User: What surface of the target does this binder cover? The target is isoform 2 of La-related protein 1, possibly just one domain, and the binder is a nanobody.

Target sequence: MGSSHHHHHHSQELLKDYIKRQIEYYFSVDNLERDFFLRRKMDADGFLPITLIASFHRVQALTTDISLIFAALKDSKVVEIVDEKVRRREEPEKWPLPP

Starting binder: EVQLVESGGGLVQAGGSLRLSCAASGSTFGINIMGWYRQAPGKQRVVVASILSDGITVYSNSVKGRFTISRDNAKNTVYLQMNSLKPEDTAVYYCWLLLVDFRDYWGQGTQVTVSS

The two are predicted to dock like this:
């Protein structure tokens, strides 16, 4: 029987869920209303580099693998990835701080 | 509701070893992430290593190859074996637990001092 699923697949899906929820939290309305550090780092279109997000210690505690972060966010309803940058899907241009 | 109790800190010579332990009591719900952060004087608290309940580990670059994180799920206990210690490893080490419902908990910290 070579078709059984590994516990690594189960664990990787759980780990991706932790990663997704952590990053979705950063882009939640509740967080963005208070997180001026993040908003100051955003470009005018509301994007943050995925490498900046990966440098946060809470994300580093989950993974150091950028490709796993991409995989975790692929189906997110809260954020979107464009050109290795991440932004909130809904009203993304509302959150950057003025220059 | 959850309590984390660290042990194993202390004073050690550079090049030496210490083993930290942290036991979680209360409702941990089986699937979780445990780990260690550290905070040197005047610096922010930073991740050292973490381990998922199935054994997947993550290490910061500064400790990779020198520190080993492990866990005993039956005891809800995480361990940090710290080898080849350097003065730069001097910090308060905090146990950390992240539950599946995203609540997290911190221990009170244990001092590790590495003398040259």
């Amino acid at each position: 029987m070579g078709s059984s699923h590994h516990h690594h697949h189960h664990s990787q899906e759980l780990l991706k869920d932790y990663i997704k929820r952590q990053i979705e939290y950063y882009f939640s309305v509740d967080n963005l209303e208070r997180d001026f550090f993040l908003r100051r780092k955003m470009d005018a279109d509301g994007f943050l580099p995925i490498t900046l997000i990966a440098s946060f210690h809470r994300v580093q505690a989950l993974t150091t693998d950028i490709s796993l972060i991409f995989a975790a966010l692929k189906d997110s309803k809260v954020v979107e990835i464009v050109d290795e940058k991440v932004r909130r899907r809904e009203e993304p241009e509302k959150w950057p701080l003025p220059p | 509701e959850v309590q984390l109790v660290e042990s194993g800190g202390g004073l050690v010579q550079a090049g030496g070893s210490l083993r930290l332990s942290c036991a979680a009591s209360g409702s941990t719900f089986g699937i979780n992430i445990m780990g260690w952060y550290r905070q040197a004087p005047g610096k922010q608290r930073v991740v050292v290593a973490s381990i998922l309940s199935d054994g997947i580990t993550v290490y910061s670059n500064s400790v990779k190859g020198r520190f080993t994180i492990s866990r005993d799920n039956a005891k809800n206990t995480v361990y940090l074996q710290m080898n080849s210690l350097k003065p730069e490893d001097t910090a308060v080490y905090y146990c950390w637990l992240l539950l599946v419902d995203f609540r997290d908990y911190w221990g009170q910290g244990t001092q590790v001092t590495v003398s040259s």

Model: It covers a helical patch, with the target's Ser11, Leu14, Tyr18, Arg21 and Gln22 on one side and His57, Arg58 and Ala61 on the other. Numbering is sequential along each chain, with no antibody scheme. Every structure and outcome here is computed, not measured in a lab. Each candidate carries binder mutations and is compared with the parent, the best design so far.

User: Would Ser50Asn be a step backward?

Model: Yes, predicted binding worsens sharply. The binder's Ser50, in CDR2, hydrogen-bonds to the backbone of the target's Ala61, while the candidate finds no reliable pose. Asparagine can also hydrogen-bond, but its longer reach may not fit.

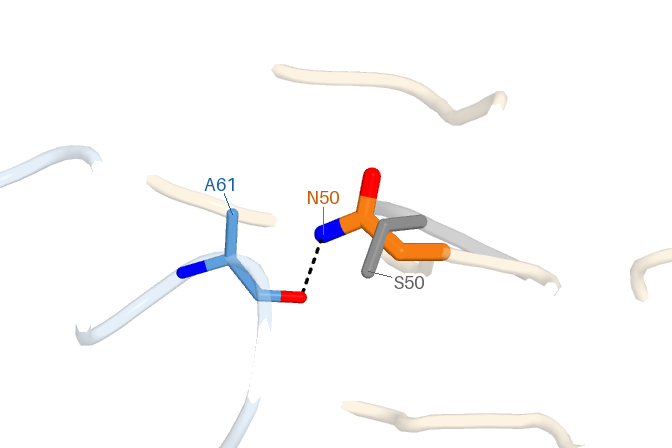
Ser50Asn beside the target's Ala61, with the old side chain gray, the new one orange and target residues blue. Throughout, dashed lines are the polar contacts of just the one model drawn; the description keeps to bonds found in a majority of the models.

User: Is Val100Arg an upgrade?

Model: No, more of a predicted sidegrade. This CDR3 valine uses its backbone to hydrogen-bond to the target's Tyr18 and Arg21. Arginine keeps the Arg21 bond and adds a salt bridge to the target's Asp17 but drops the Tyr18 bond, perhaps an even trade.

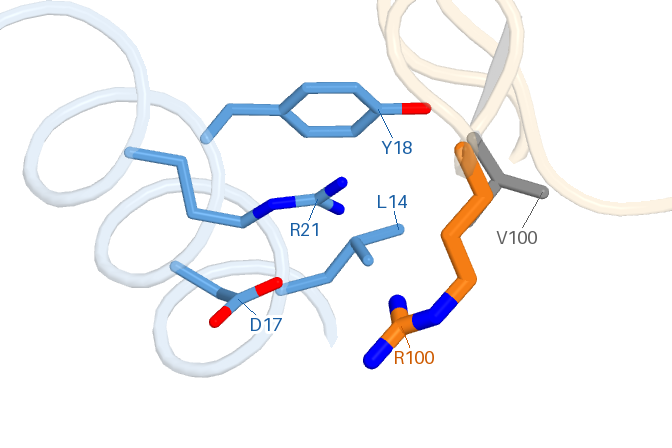
Val100Arg with the target's Asp17, Tyr18 and Arg21.

User: Gain, loss or no change from Ser50Trp?

Model: A large predicted loss. A bulky ring system replaces the hydroxyl that bonds to the target's Ala61, and no dependable pose emerges. There is probably too little room.

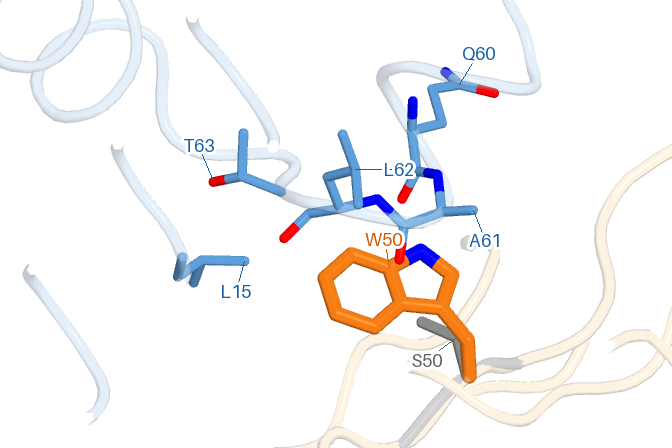
Ser50Trp laid onto the parent's pose, near the target's Ala61 and Leu62.

User: Are Leu52Gly and Asp54Glu together likely to hurt the interaction?

Model: Yes, they are expected to hurt badly. In the parent's CDR2, Leu52 grazes the target's Ser11 and Tyr18, and Asp54 rests against Ser11 and hydrogen-bonds to it. The candidate's placement is uncertain. Glycine may loosen the loop, but neither mutation can be singled out.

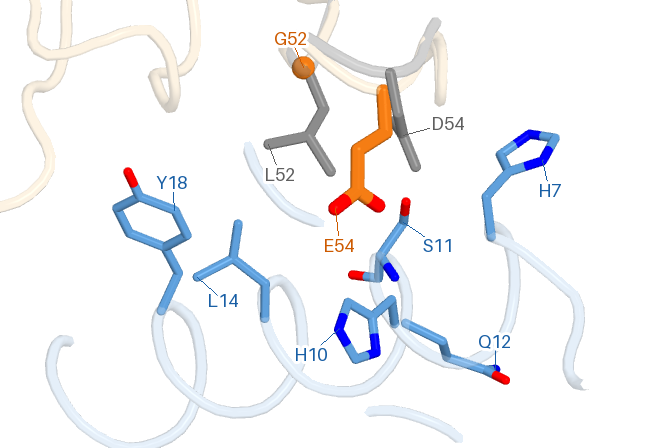
Leu52Gly and Asp54Glu laid onto the parent's pose, near the target's Ser11, Leu14 and Tyr18.

User: Would Leu99Gly set the binder back?

Model: No, the prediction is more like standing still. The CDR3 leucine only brushes the target's Tyr18. Glycine makes a backbone hydrogen bond there, and the binder's Leu52 gains contact with the target's Leu15. The leucine side chain seems dispensable, but the parent stays.

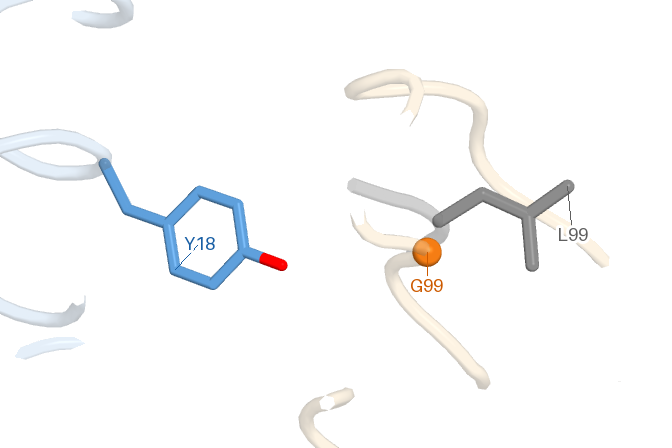
Leu99Gly beside the target's Tyr18.

User: Is Val58Lys an upgrade?

Model: No, a predicted downgrade. The binder's Val58, in CDR2, lightly touches the target's stretch from Gln60 to Thr64. Lysine leaves no trustworthy pose, perhaps because a long, charged chain fits poorly where a compact hydrophobic one sits.

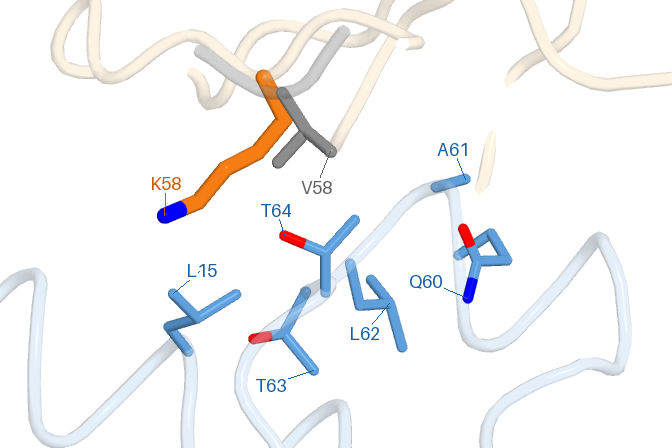
Val58Lys near the target's Gln60 through Thr64.

User: Gain, loss or no change from Ser50Pro?

Model: A predicted loss. Proline is small, but it has no hydroxyl to offer the target's Ala61 and it constrains the backbone. The candidate has no settled pose, so small size alone appears insufficient.

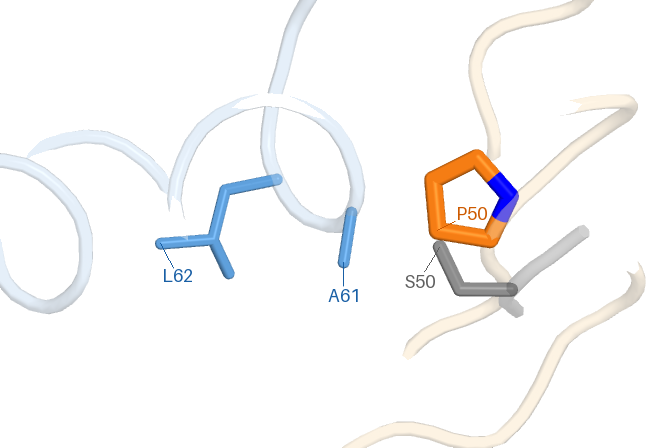
Ser50Pro beside the target's Ala61 and Leu62.

User: Is Ser50Met likely to hurt?

Model: Yes, severely, in the prediction. Methionine is flexible, yet it is longer than serine and cannot replace the hydrogen bond to the target's Ala61. Again no convincing pose forms.

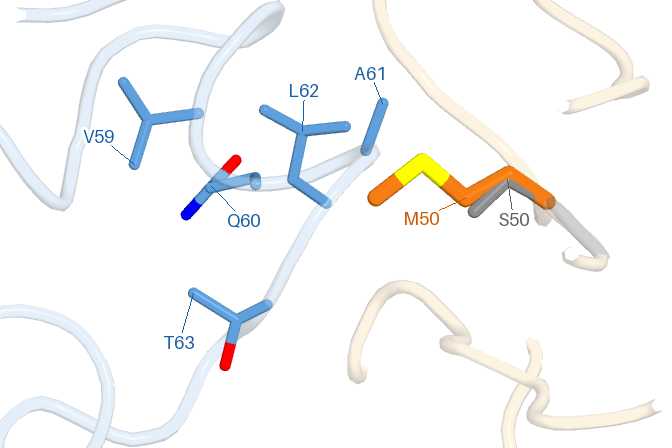
Ser50Met laid onto the parent's pose, near the target's Gln60, Ala61 and Leu62.

User: Would Leu52Phe be a step backward?

Model: No, computed binding holds about level. Where leucine skims the target's Ser11 and Tyr18, phenylalanine packs against Leu14 and Tyr18. The binder's Tyr37 gains the target's His57, but its Ile31 loses Leu14, so the changes may cancel.

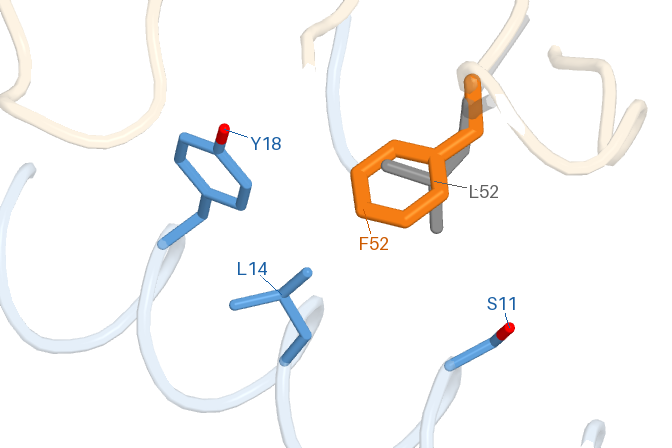
Leu52Phe with the target's Ser11, Leu14 and Tyr18.

User: Is Val100Thr an upgrade?

Model: No, another predicted sidegrade. Threonine, shaped much like valine, keeps both backbone bonds to the target's Tyr18 and Arg21 and adds contact with Leu14. The side chain here seems to matter little.

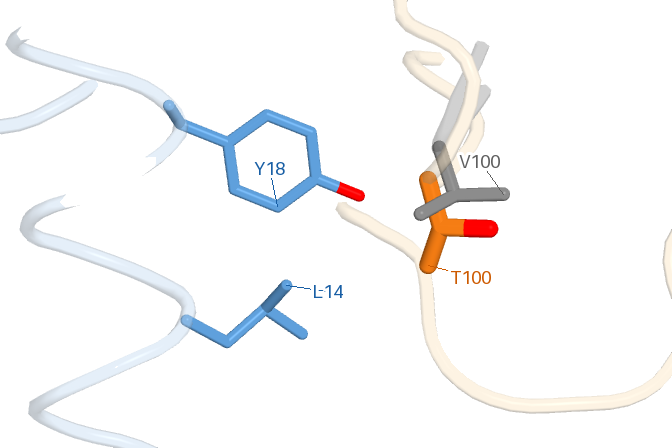
Val100Thr with the target's Leu14 and Tyr18.

User: Gain, loss or no change from Asp104Gly?

Model: A large predicted gain, making this candidate the parent. The CDR3 aspartate forms a salt bridge with the target's Arg58, which glycine hardly reaches, and the pose shifts. The binder's Ile33 and Leu52 now pack against the target's Leu62, and its Tyr37 against His57. The binder's Ile31, Ile33 and Val46 lose the target's Leu14, Tyr18 and His57, respectively. The short aspartate may hold the binder in a poorer orientation despite its charge pairing.

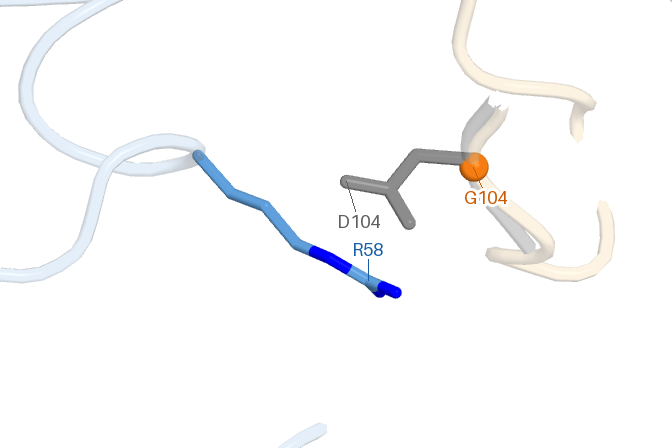
Asp104Gly beside the target's Arg58, with the old binder laid onto the new pose.

User: Are Asn32Phe and Phe102Tyr likely to hurt?

Model: Yes, the modelled interaction suffers greatly. In CDR1, Asn32 just grazes the target's Tyr18, whereas phenylalanine packs against Leu14 and Tyr18. In CDR3, the ring at 102 moves from the target's Gln22 and Tyr25 to Tyr18 and Arg21, keeping its backbone bond to Arg58. The binder's Ser53 loses its hydrogen bond to Tyr18. Crowding around that tyrosine is plausible, though the mutations' effects cannot be separated.

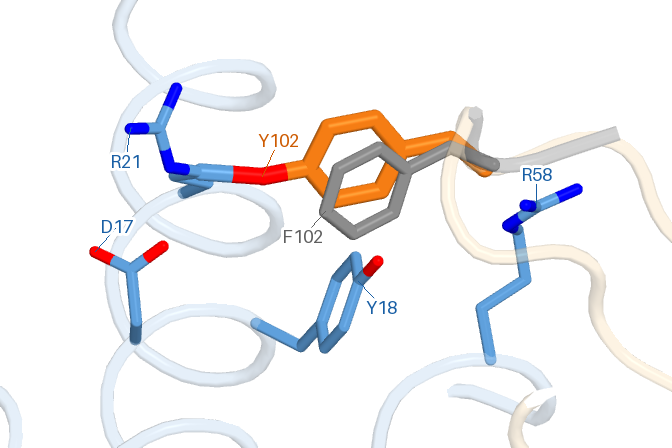
Phe102Tyr near the target's Tyr18, Arg21 and Arg58, with the old binder laid onto the new pose.

User: Would Ser50Leu with Val58Leu be a step backward?

Model: Yes, predicted binding falls steeply. In this parent, Ser50 both bonds to and nestles against the target's Ala61, and Val58 packs against its Leu62. The two larger side chains yield no credible pose. That fits the other serine replacements, although either leucine could contribute.

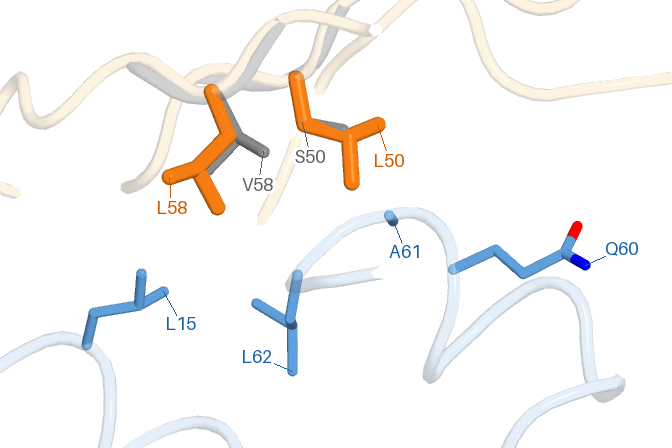
Ser50Leu and Val58Leu laid onto the parent's pose, near the target's Ala61 and Leu62.

User: Is Leu98Tyr with Phe102Trp an upgrade?

Model: No, a major predicted downgrade. In CDR3, tyrosine keeps leucine's contact with the target's Arg58, while tryptophan keeps Tyr25 and the Arg58 backbone bond but loses Gln22. The binder's Ser53 also loses its bond to the target's Tyr18, and its Trp96 comes away from Arg58. The added bulk may displace these neighbors.

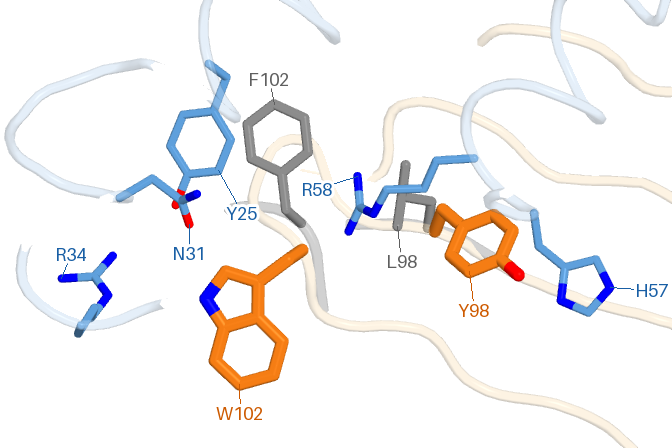
Leu98Tyr and Phe102Trp near the target's Tyr25 and Arg58, with the old binder laid onto the new pose.

User: Gain, loss or no change from Val58Ala?

Model: A heavy predicted loss. Valine packs against the target's Leu62, and with alanine the pose becomes uncertain. Since lysine also fares poorly, the position seems to need a compact hydrophobic group big enough to fill the space.

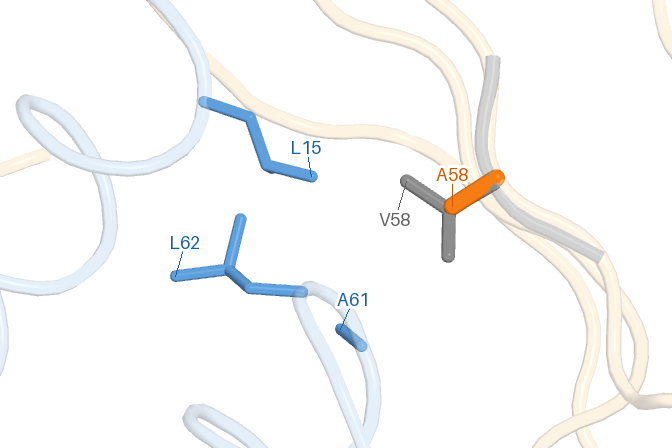
Val58Ala laid onto the parent's pose, near the target's Leu15, Ala61 and Leu62.

User: Is Leu98Tyr alone likely to hurt?

Model: Yes, it is expected to, though less than when paired with Phe102Trp. It trades packing against the target's Arg58 for a hydrogen bond to Gln22, while the binder's Ile33 regains the target's Tyr18. Leucine probably fits beside Arg58 better than a larger, polar-tipped ring.

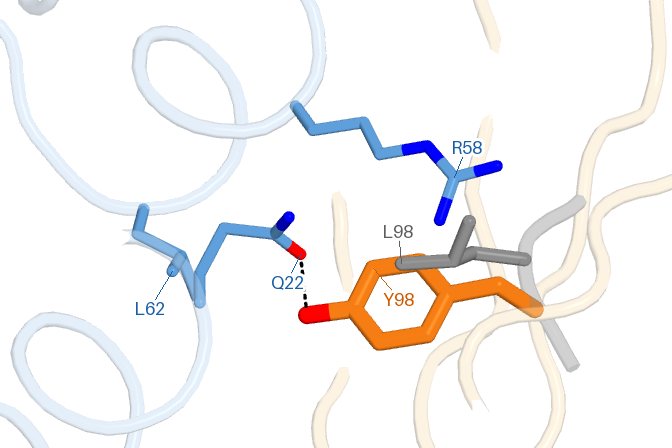
Leu98Tyr with the target's Gln22, Arg58 and Leu62.

User: Would Asn32Ser with Asp54Glu be a step backward?

Model: No, a predicted step forward, and both carry into the new parent. Serine, like asparagine, only brushes the target's Tyr18. Asp54 rests against that tyrosine, while the longer glutamate also hydrogen-bonds to it and reaches the target's Leu14. The binder's Ile33 gains Tyr18, and its Leu52 loses the target's Leu62. Glutamate's reach may help, but it is never tested alone, and it also appears in the poorer candidate with Leu52Gly.

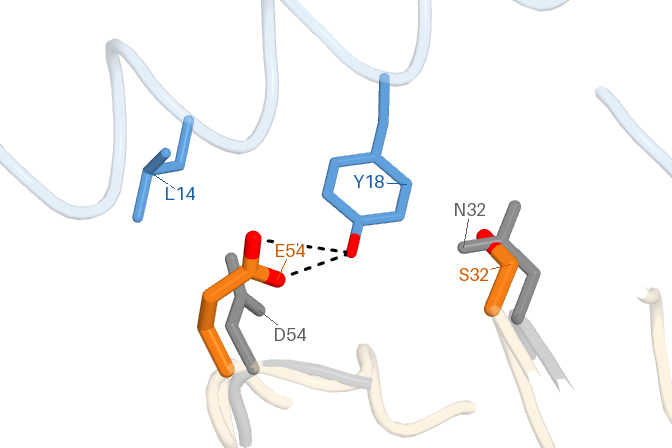
Asn32Ser and Asp54Glu with the target's Leu14 and Tyr18.

User: Is Val100Ser an upgrade?

Model: No, a sidegrade in the prediction. In the shifted pose, neither valine nor serine makes lasting contact with the target, which probably explains the indifference. The parent keeps valine.

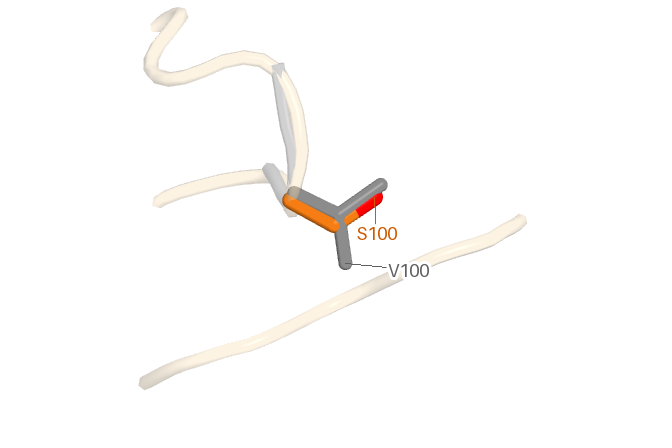
Val100Ser, with no target residue close enough to draw.

User: Gain, loss or no change from Gly104Glu?

Model: A predicted gain, and it is kept. Glycine scarcely touches the target's Arg58, whereas glutamate lies against it, forms a salt bridge and hydrogen-bonds to the target's His57. The binder's Val47 also gains contact with the target's Ala61. One carbon longer than the original aspartate, glutamate seems able to pair with the arginine from the shifted pose.

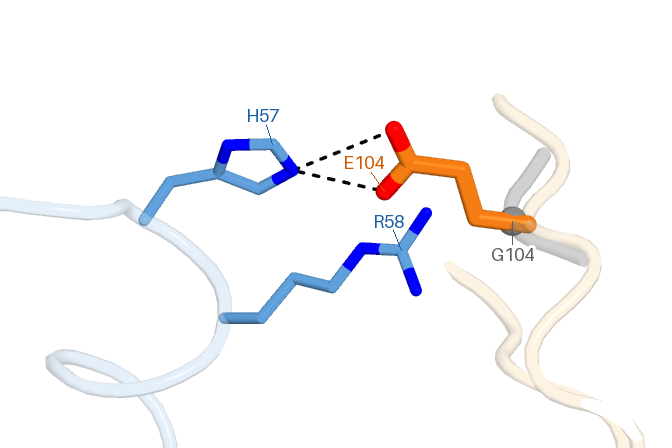
Gly104Glu with the target's His57 and Arg58.

User: Which design comes out best?

Model: That last candidate, which differs from the start by Asn32Ser, Asp54Glu and Asp104Glu. It is predicted to bind far better, with a confidently modelled interface.

Final binder: EVQLVESGGGLVQAGGSLRLSCAASGSTFGISIMGWYRQAPGKQRVVVASILSEGITVYSNSVKGRFTISRDNAKNTVYLQMNSLKPEDTAVYYCWLLLVDFREYWGQGTQVTVSS

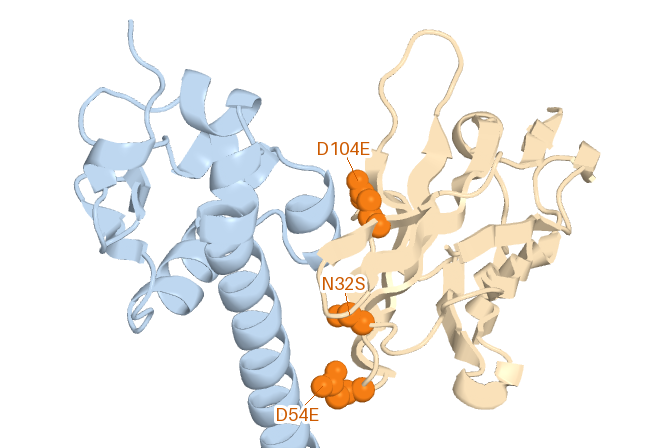
The final complex, with the target pale blue, the binder pale orange and side chains that differ from the start as orange spheres.

User: What does this target want from a binder?

Model: The predictions favor a small hydroxyl at binder position 50, bonding to the backbone of the target's Ala61, and a compact hydrophobic valine at binder position 58. The target's His57 and Arg58 suit a long acidic side chain at 104, with the binder's Tyr37, Trp96, Leu98 and Trp106 packed around them. The binder's Phe102 lies against the target's Arg21, Gln22 and Tyr25. The target's Tyr18 takes hydrophobic contact from the binder's Ile33 and Leu52 and hydrogen bonds from its Ser53 and Glu54. Binder positions 99 and 100 tolerate the changes tried.

The predictions disfavor replacing the binder's Ser50, shrinking or charging its Val58, putting tyrosine at 98 and keeping the short aspartate at 104. Paired aromatic substitutions at 32 and 102, or at 98 and 102, are also best avoided.